The target is a TF-B3 domain-containing protein from Saliceae: MEIFNKQLTRVDIDRQLVLPNNTRREALPFQGTRDIVIPITFGHDGVEVDVHCSCTTRRIAFTRGWVEIARNLRFNAGDFVALRREDNGRYKMTVRSGCLSRRRERERSGKEDRSDDQVI

The starting binder is a nanobody, numbered sequentially along its chain: QVQLQESGGGLVQAGGSLRLSCVASGRSFRNNRMVWFRQAPGKERKFVAAISSRSIDYAESVKGRFTISRDNAKNTVHLQMNSLKPEDTAVYYCHSDNTILGEDYWGKGTQVTVSS

Backbone model:
Amino acid sequence: MEIFNKQLTRVDIDRQLVLPNNTRREALPFQGTRDIVIPITFGHDGVEVDVHCSCTTRRIAFTRGWVEIARNLRFNAGDFVALRREDNGRYKMTVRSGCLSRRRERERSGKEDRSDDQVI
Amino acid sequence: QVQLQESGGGLVQAGGSLRLSCVASGRSFRNNRMVWFRQAPGKERKFVAAISSRSIDYAESVKGRFTISRDNAKNTVHLQMNSLKPEDTAVYYCHSDNTILGEDYWGKGTQVTVSS
Repeated sequence: MEIFNKQLTRVDIDRQLVLPNNTRREALPFQGTRDIVIPITFGHDGVEVDVHCSCTTRRIAFTRGWVEIARNLRFNAGDFVALRREDNGRYKMTVRSGCLSRRRERERSGKEDRSDDQVI
Repeated sequence: QVQLQESGGGLVQAGGSLRLSCVASGRSFRNNRMVWFRQAPGKERKFVAAISSRSIDYAESVKGRFTISRDNAKNTVHLQMNSLKPEDTAVYYCHSDNTILGEDYWGKGTQVTVSS
């Protein structure tokens, strides 16, 4: 179940990831609190990183832990991140490069083939 | 200061069993991949078994004989080794990695010797 998909801004990489307005909030484990810790994976190794997630009346954001991930995995502004909750209840994030010089022409219309998502 | 400490090695006859433990200290490793490797004298270090939050994997040579498990509350990983063979003789190392965080930690190793 996809929770959100966002094209990263420079601020998202340098400060905190502000989640899109259409985020499936019900898939996040807030359970009556404004602040949670979510273990998130990006790959095949089954390793996770704890990411702090905060919710205000105006927005949801990934705060502590996020910038370290973005730095270590070398995210760039323009890259696309998607968060999914998998069938086992765990959270997985995928990242696609936003490098325009290598994009295939047929994907420019916003239509995405069902090719595999990039896994870091 | 992160440390991994192995225990449970020793001398055992072929067909016997041993249970290795790896206790981690300094912080919780629940998000990390925990791995057992082994190294026979003069050989390269080889994969034995791994456990993560998402999977358990075994080297083909140990499938059905070895069982990896973890207890996150005690920050401990175990390797139950049954039906031991002389070719299982090696130093067994505990390893913890997290490729997202760039983490890579090794224990000091524990000797396992299987006599014929």

All structures and binding effects described here are computed, not measured.

The first trial makes S52G/S53N in the binder's CDR2. S52 rests against target G46, while S53 hydrogen-bonds to the G46 backbone and, through its own backbone, to target R90. Predicted binding falls sharply, and the variant cannot be placed reliably on the target. Glycine may loosen the loop, or asparagine may fit poorly. The starting design is kept.

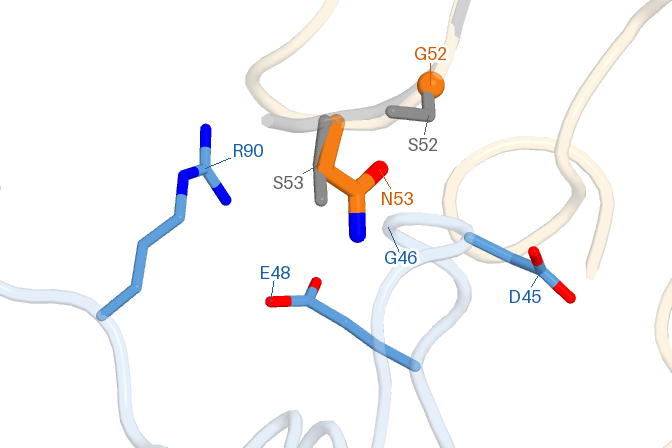
S52G/S53N on the earlier pose, with old side chains in gray, new ones in orange and target D45, G46, E48 and R90 in blue. In every panel, a dashed line is a polar contact in that particular model; some don't hold up in repeat predictions, and the text doesn't count them.

D97L replaces a CDR3 aspartate that only grazes target V47. Modelled against the target, the variant shows a large loss in affinity and has no dependable binding mode. So slight a contact does not explain the result, though a bulky leucine might disturb the shape of the loop.

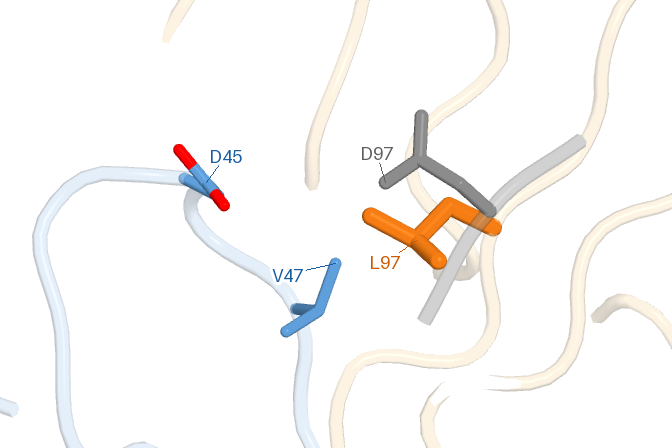
D97L laid onto the earlier pose, beside target D45 and V47.

S52T/I100V alters two loops. In CDR2, S52 touches target G46. In CDR3, I100 lies among target F42, V47, E48, V49 and I69, with its backbone hydrogen-bonded to N72. Incorporating the pair is predicted to boost affinity, and this becomes the best design so far. T52 still meets G46, while V100 keeps F42, V49, I69 and the bond to N72, giving up V47 and E48 and gaining target L73. Valine appears to suit this nonpolar patch between strand and helix, but the trial cannot divide the credit.

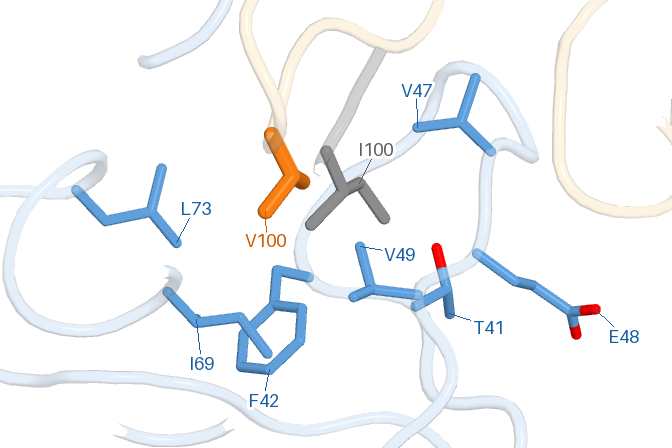
I100V among target F42, V47, E48, V49, I69 and L73.

N32Q/R54D changes a CDR1 asparagine at the fringe of target V47, and a CDR2 arginine that lies along target T41, G46 and R90 and forms a salt bridge with E86. Binding after these mutations is predicted to be much weaker, and no credible complex emerges. Charge reversal is a plausible cause, since it puts a short acid where a long base paired with a glutamate, although N32Q may contribute.

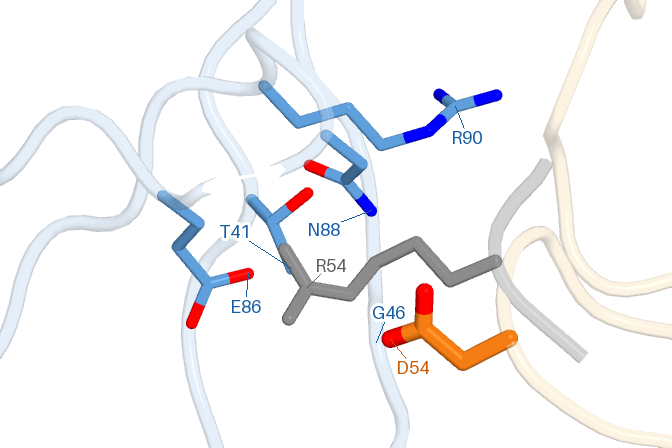
R54D with target T41, G46, E86, N88 and R90.

T52S returns the binder's threonine, which sits against target G46, to serine. The variant shows a loss in computed affinity, so T52 stays. Serine still touches G46, and binder R54 even gains a hydrogen bond to target T41, so the contacts alone do not account for the loss. The comparison does isolate a benefit of threonine, whose extra methyl group may fit more snugly or steady the loop.

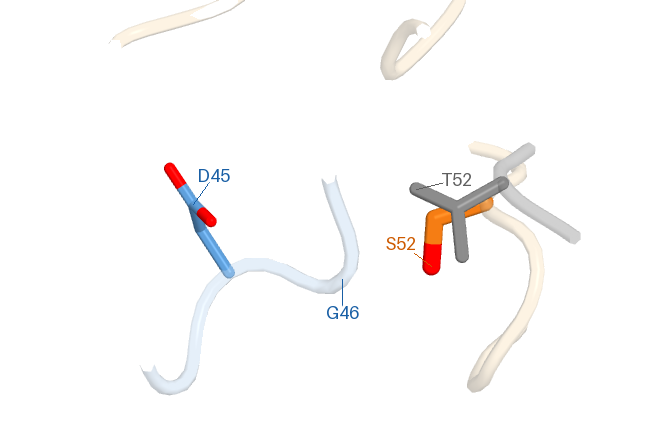
T52S next to target D45 and G46.

The next trial makes S53P/D97A. At this stage binder S53 hydrogen-bonds to target E48 and, by its backbone, to R90, while binder D97 sits near the like-charged target D45. Incorporating both mutations is expected to raise affinity, and both are carried forward. P53 lies against E48 and preserves the backbone bond to R90, and A97 just brushes target V47. Proline may stiffen CDR2 in a useful shape, and alanine may relieve repulsion without the bulk of the leucine tried earlier. Either could account for the gain.

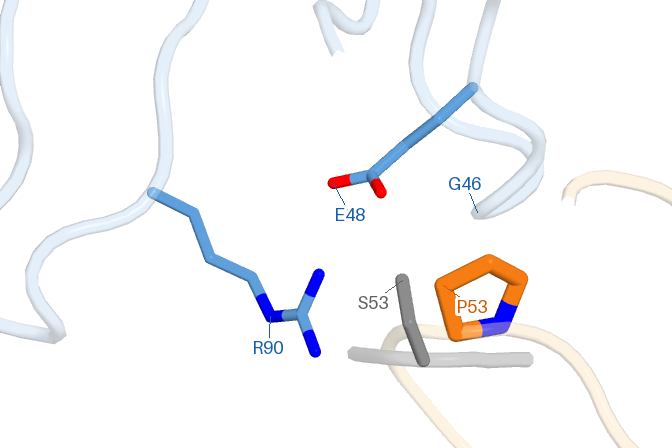
S53P with target G46, E48 and R90.

N31Y/P53R changes two binder residues that touch target E48. N31, in CDR1, also pairs backbone to backbone with E48 and hydrogen-bonds to target D50, and P53 has its backbone bond to target R90. Predicted binding is greatly reduced, leaving the binder's position uncertain. Both replacements are much larger and may crowd the area around E48, and the new arginine could also be repelled by R90.

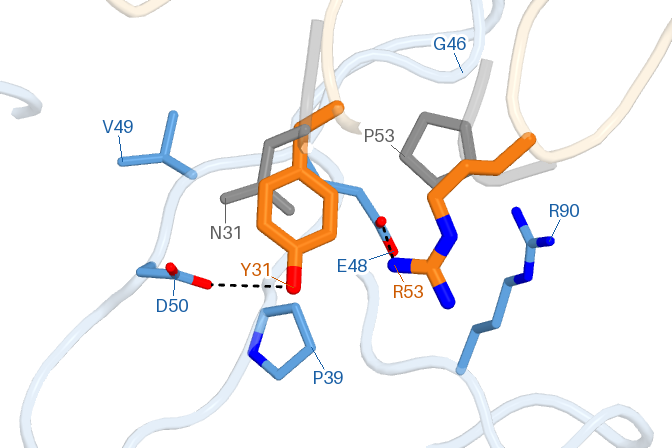
N31Y/P53R near target P39, G46, E48, V49, D50 and R90.

R33M/P53H replaces the same proline together with a CDR1 arginine in marginal contact with target D45 and V47. Evaluated against the target, the variant suffers a large predicted loss in affinity and finds no convincing placement. Histidine gives up proline's backbone constraint, and methionine removes a positive charge near an acidic loop. Either change might be responsible.

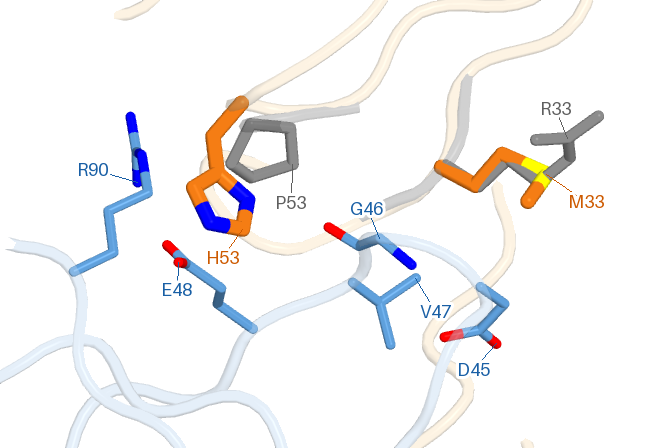
R33M/P53H laid onto the earlier pose, with target D45, G46, V47, E48 and R90.

R54G/G102P spans CDR2 and CDR3. Binder R54 now lies along target T41, G46 and R90, forms salt bridges with both E48 and E86, and hydrogen-bonds to the Y91 backbone. Binder G102 scarcely reaches target N72. Incorporating these mutations is predicted to cut affinity severely, and no trustworthy complex results. Glycine can supply none of arginine's side-chain interactions, which is a likely cost, and proline may also distort CDR3.

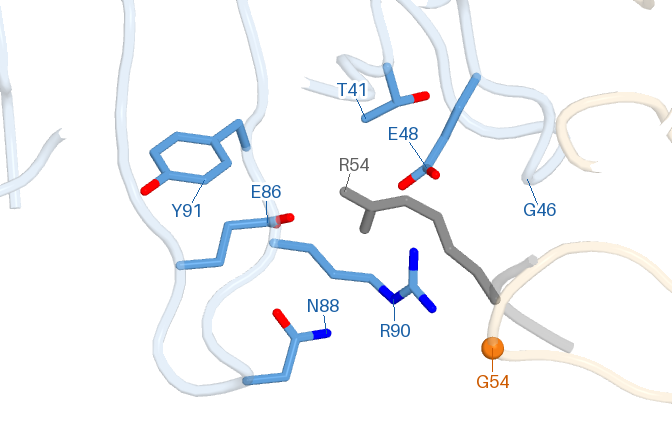
R54G laid onto the earlier pose, with target T41, G46, E48, E86, R90 and Y91.

N31D/R54G combines the same arginine mutation with a change to the CDR1 asparagine that bonds to target E48 and D50. Modelled binding is again far weaker, with no well-defined arrangement of the partners. The pair adds a negative charge and removes a positive one opposite an acidic surface, so electrostatics probably works against it at both sites.

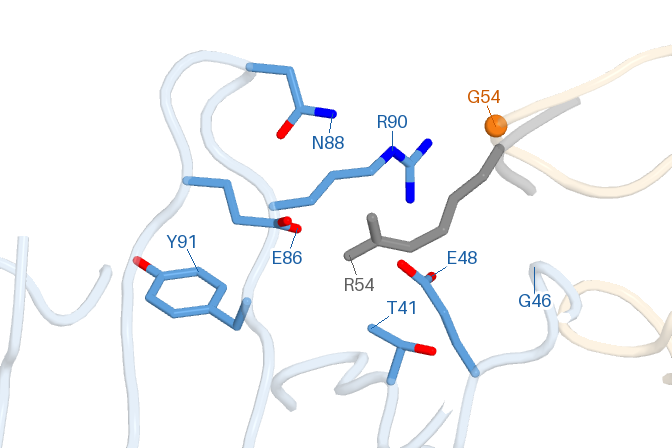
R54G on the earlier pose, near target T41, E48, E86, N88 and R90.

N98Y changes a single CDR3 residue, which leans on target V47 and hydrogen-bonds to the backbone of E48. The variant shows a steep drop in computed affinity and cannot be positioned with confidence. A short amide reaching the target's backbone implies a close approach, which may leave no room for an aromatic ring.

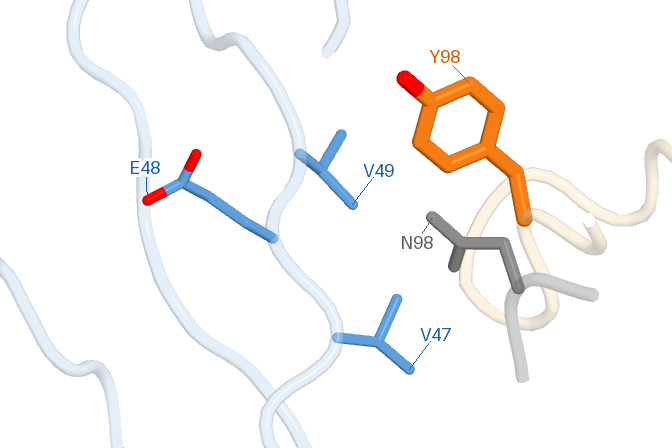
N98Y beside target V47, E48 and V49.

N98V/L101Y alters that asparagine along with the CDR3 leucine that touches target V49 and E68. Incorporating the two is expected to reduce affinity greatly, and the binding mode is unresolved. Valine is close to asparagine in size, but its side chain cannot hydrogen-bond. That may be the problem, though the larger tyrosine could share the blame.

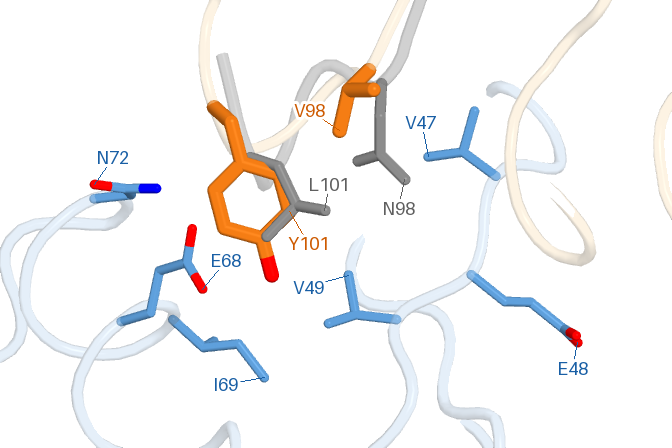
N98V/L101Y laid onto the earlier pose, with target V47, E48, V49, E68, I69 and N72.

P53E/V100F replaces the binder's proline beside target E48 and R90, and its valine in the patch formed by target F42, V49, I69 and L73. Binding after this change is predicted to fall steeply, with no reliable structure to inspect. Glutamate would bring a like charge toward E48, and phenylalanine may be too large for a site that accepts valine and isoleucine.

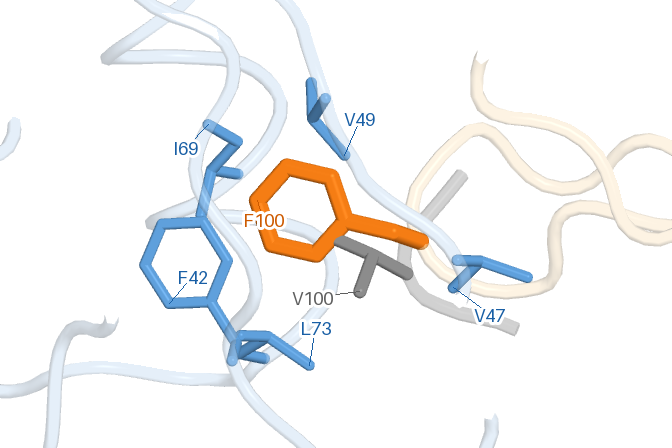
V100F laid onto the earlier pose, among target F42, V47, V49, I69 and L73.

R33T changes only the CDR1 arginine that skims target D45 and V47. Modelled against the target, the variant loses a great deal of affinity and lacks a settled orientation. Such light contacts do not explain this. Since the R33M variant also fared badly, the arginine may provide longer-range attraction to the acidic surface or support the binder's own loops.

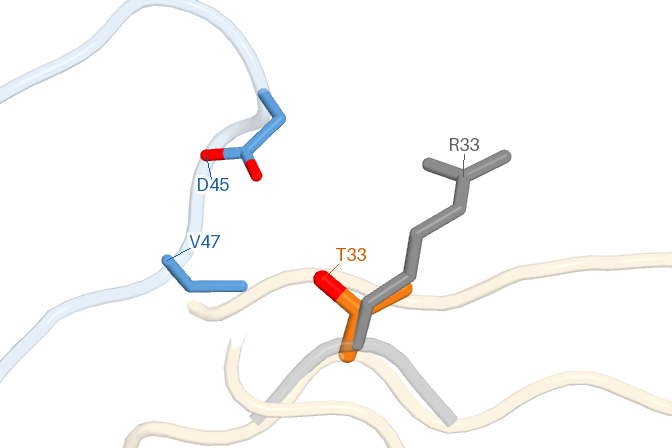
R33T laid onto the earlier pose, near target D45 and V47.

N98Q lengthens by one methylene the binder amide that meets target V47 and the E48 backbone. Incorporating it is predicted to lower affinity sharply, and no dependable complex is found. Keeping the functional group is apparently not enough, which suggests that the hydrogen bond depends on the right reach.

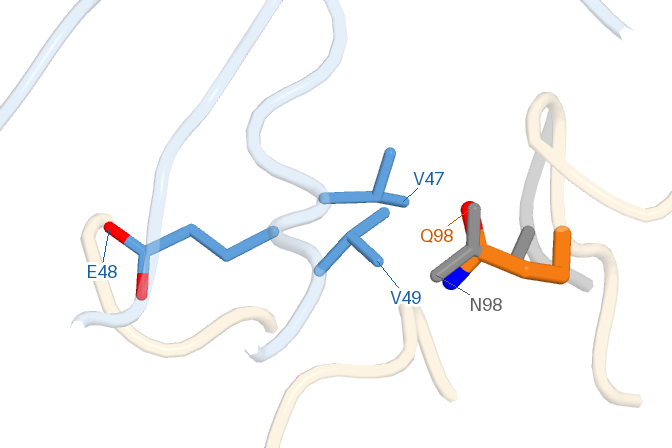
N98Q on the earlier pose, beside target V47, E48 and V49.

N98R puts a long, positive side chain at the same binder position, next to target V47 and E48. Predicted binding is much reduced, and the binder's placement is again unclear. Any attraction to E48 seems not to compensate. All the replacements tried here are consistent with a need for both asparagine's compact shape and its hydrogen bond.

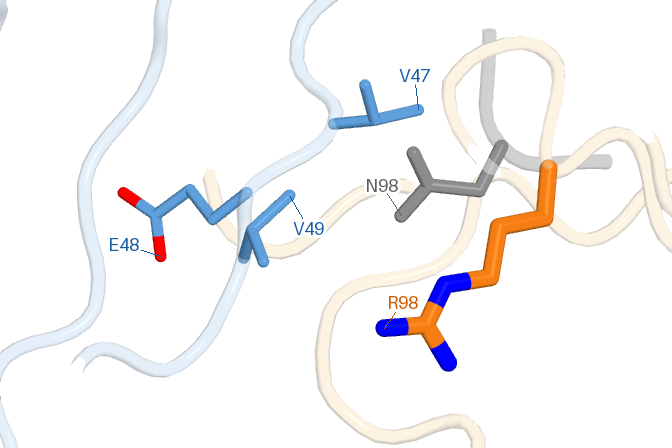
N98R on the earlier pose, beside target V47, E48 and V49.

R54S/L101V shortens the binder arginine that bridges target E48 and E86, and the leucine that contacts target V49 and E68. The variant shows a loss in predicted affinity, though it still forms a defined complex. S54 only grazes target G46 and R90, without the salt bridges or the bond to Y91, and V101 retains just V49. The thinner contacts at both sites probably explain the decline, but arginine is evidently not essential for placing the binder.

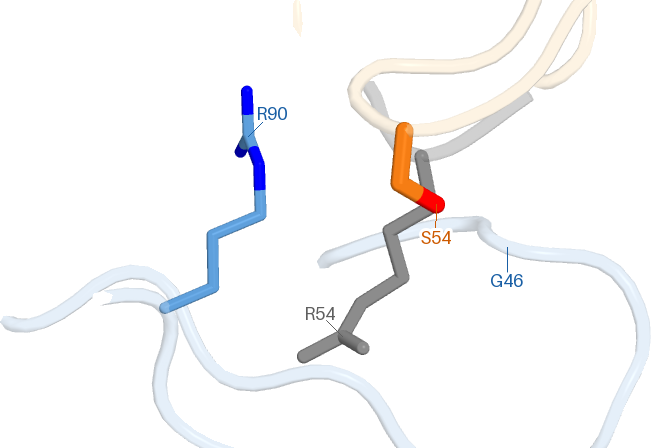
R54S near target G46 and R90, with the old binder laid onto the new pose.

G102K adds a side chain to the CDR3 glycine that lies just within reach of target N72. Incorporating it is predicted to improve affinity, and the variant becomes the best design so far. K102 rests against N72, making fuller contact with the target's helix, while binder L101 no longer lies against target E68. The added contact is a likely reason for the gain. The positive charge may also suit this acidic face, although it forms no salt bridge.

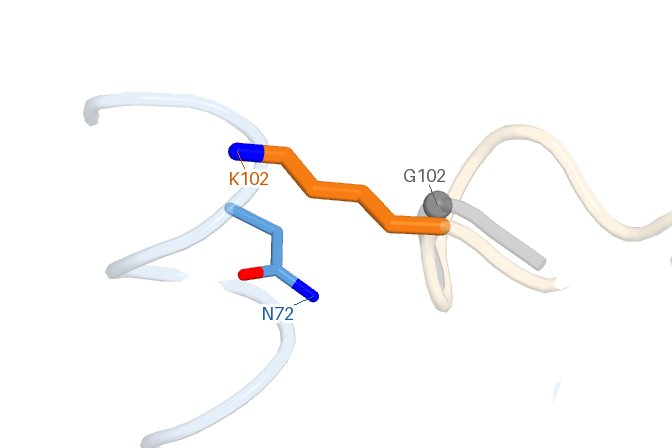
G102K beside target N72.

T52I/R54K changes the CDR2 threonine against target G46 and the arginine that engages target T41, G46, E48, E86, R90 and Y91. Binding after these mutations is predicted to be far weaker. I52 still meets G46, but K54 touches only R90, and binder P53 loses its backbone bond to that residue. Binder L101 regains target E68. Lysine's charge seems a poor substitute for arginine's broad, hydrogen-bonding guanidinium group. Because the R54S variant lost less, the larger isoleucine may also be displacing the loop.

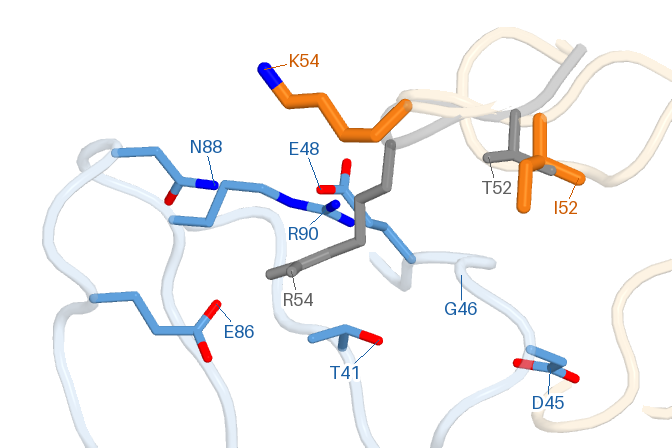
T52I/R54K with target T41, D45, G46, E48, E86, N88 and R90.

The best design overall carries S52T/S53P/D97A/I100V/G102K. Its interface is modelled with confidence, and it is predicted to bind far better than the starting nanobody.

Its sequence is: QVQLQESGGGLVQAGGSLRLSCVASGRSFRNNRMVWFRQAPGKERKFVAAITPRSIDYAESVKGRFTISRDNAKNTVHLQMNSLKPEDTAVYYCHSANTVLKEDYWGKGTQVTVSS

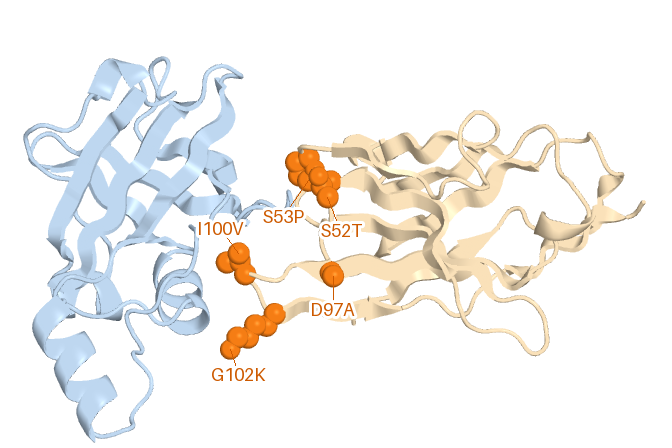
The whole final complex, with the target in pale blue, the binder in pale orange and the side chains that differ from the start as orange spheres.

The predictions favor a binder that meets this target's acidic surface with well-placed polar and basic groups. Binder R30 pairs with target D50, and binder R54 with target E48 and E86. Short asparagines at binder positions 31 and 98 hold the target's E48 backbone, and binder T99 hydrogen-bonds to target D45. In CDR2, threonine is preferred to serine at 52, and proline at 53 is favored in combination with a small, neutral alanine at CDR3 position 97. The target's nonpolar patch of F42, V49, I69 and L73 suits modest aliphatic side chains, here binder V100 with L101 alongside, while lysine at 102 extends the contact with target N72.

The predictions disfavor any tested replacement of binder N98, leucine at 97, and loss of R33, even though positions 33 and 97 hardly contact the target. Variants that remove R54, put acids at 31, 53 or 54, or place aromatic rings at 31, 53, 100 or 101 also fare poorly, although that evidence comes from paired mutations.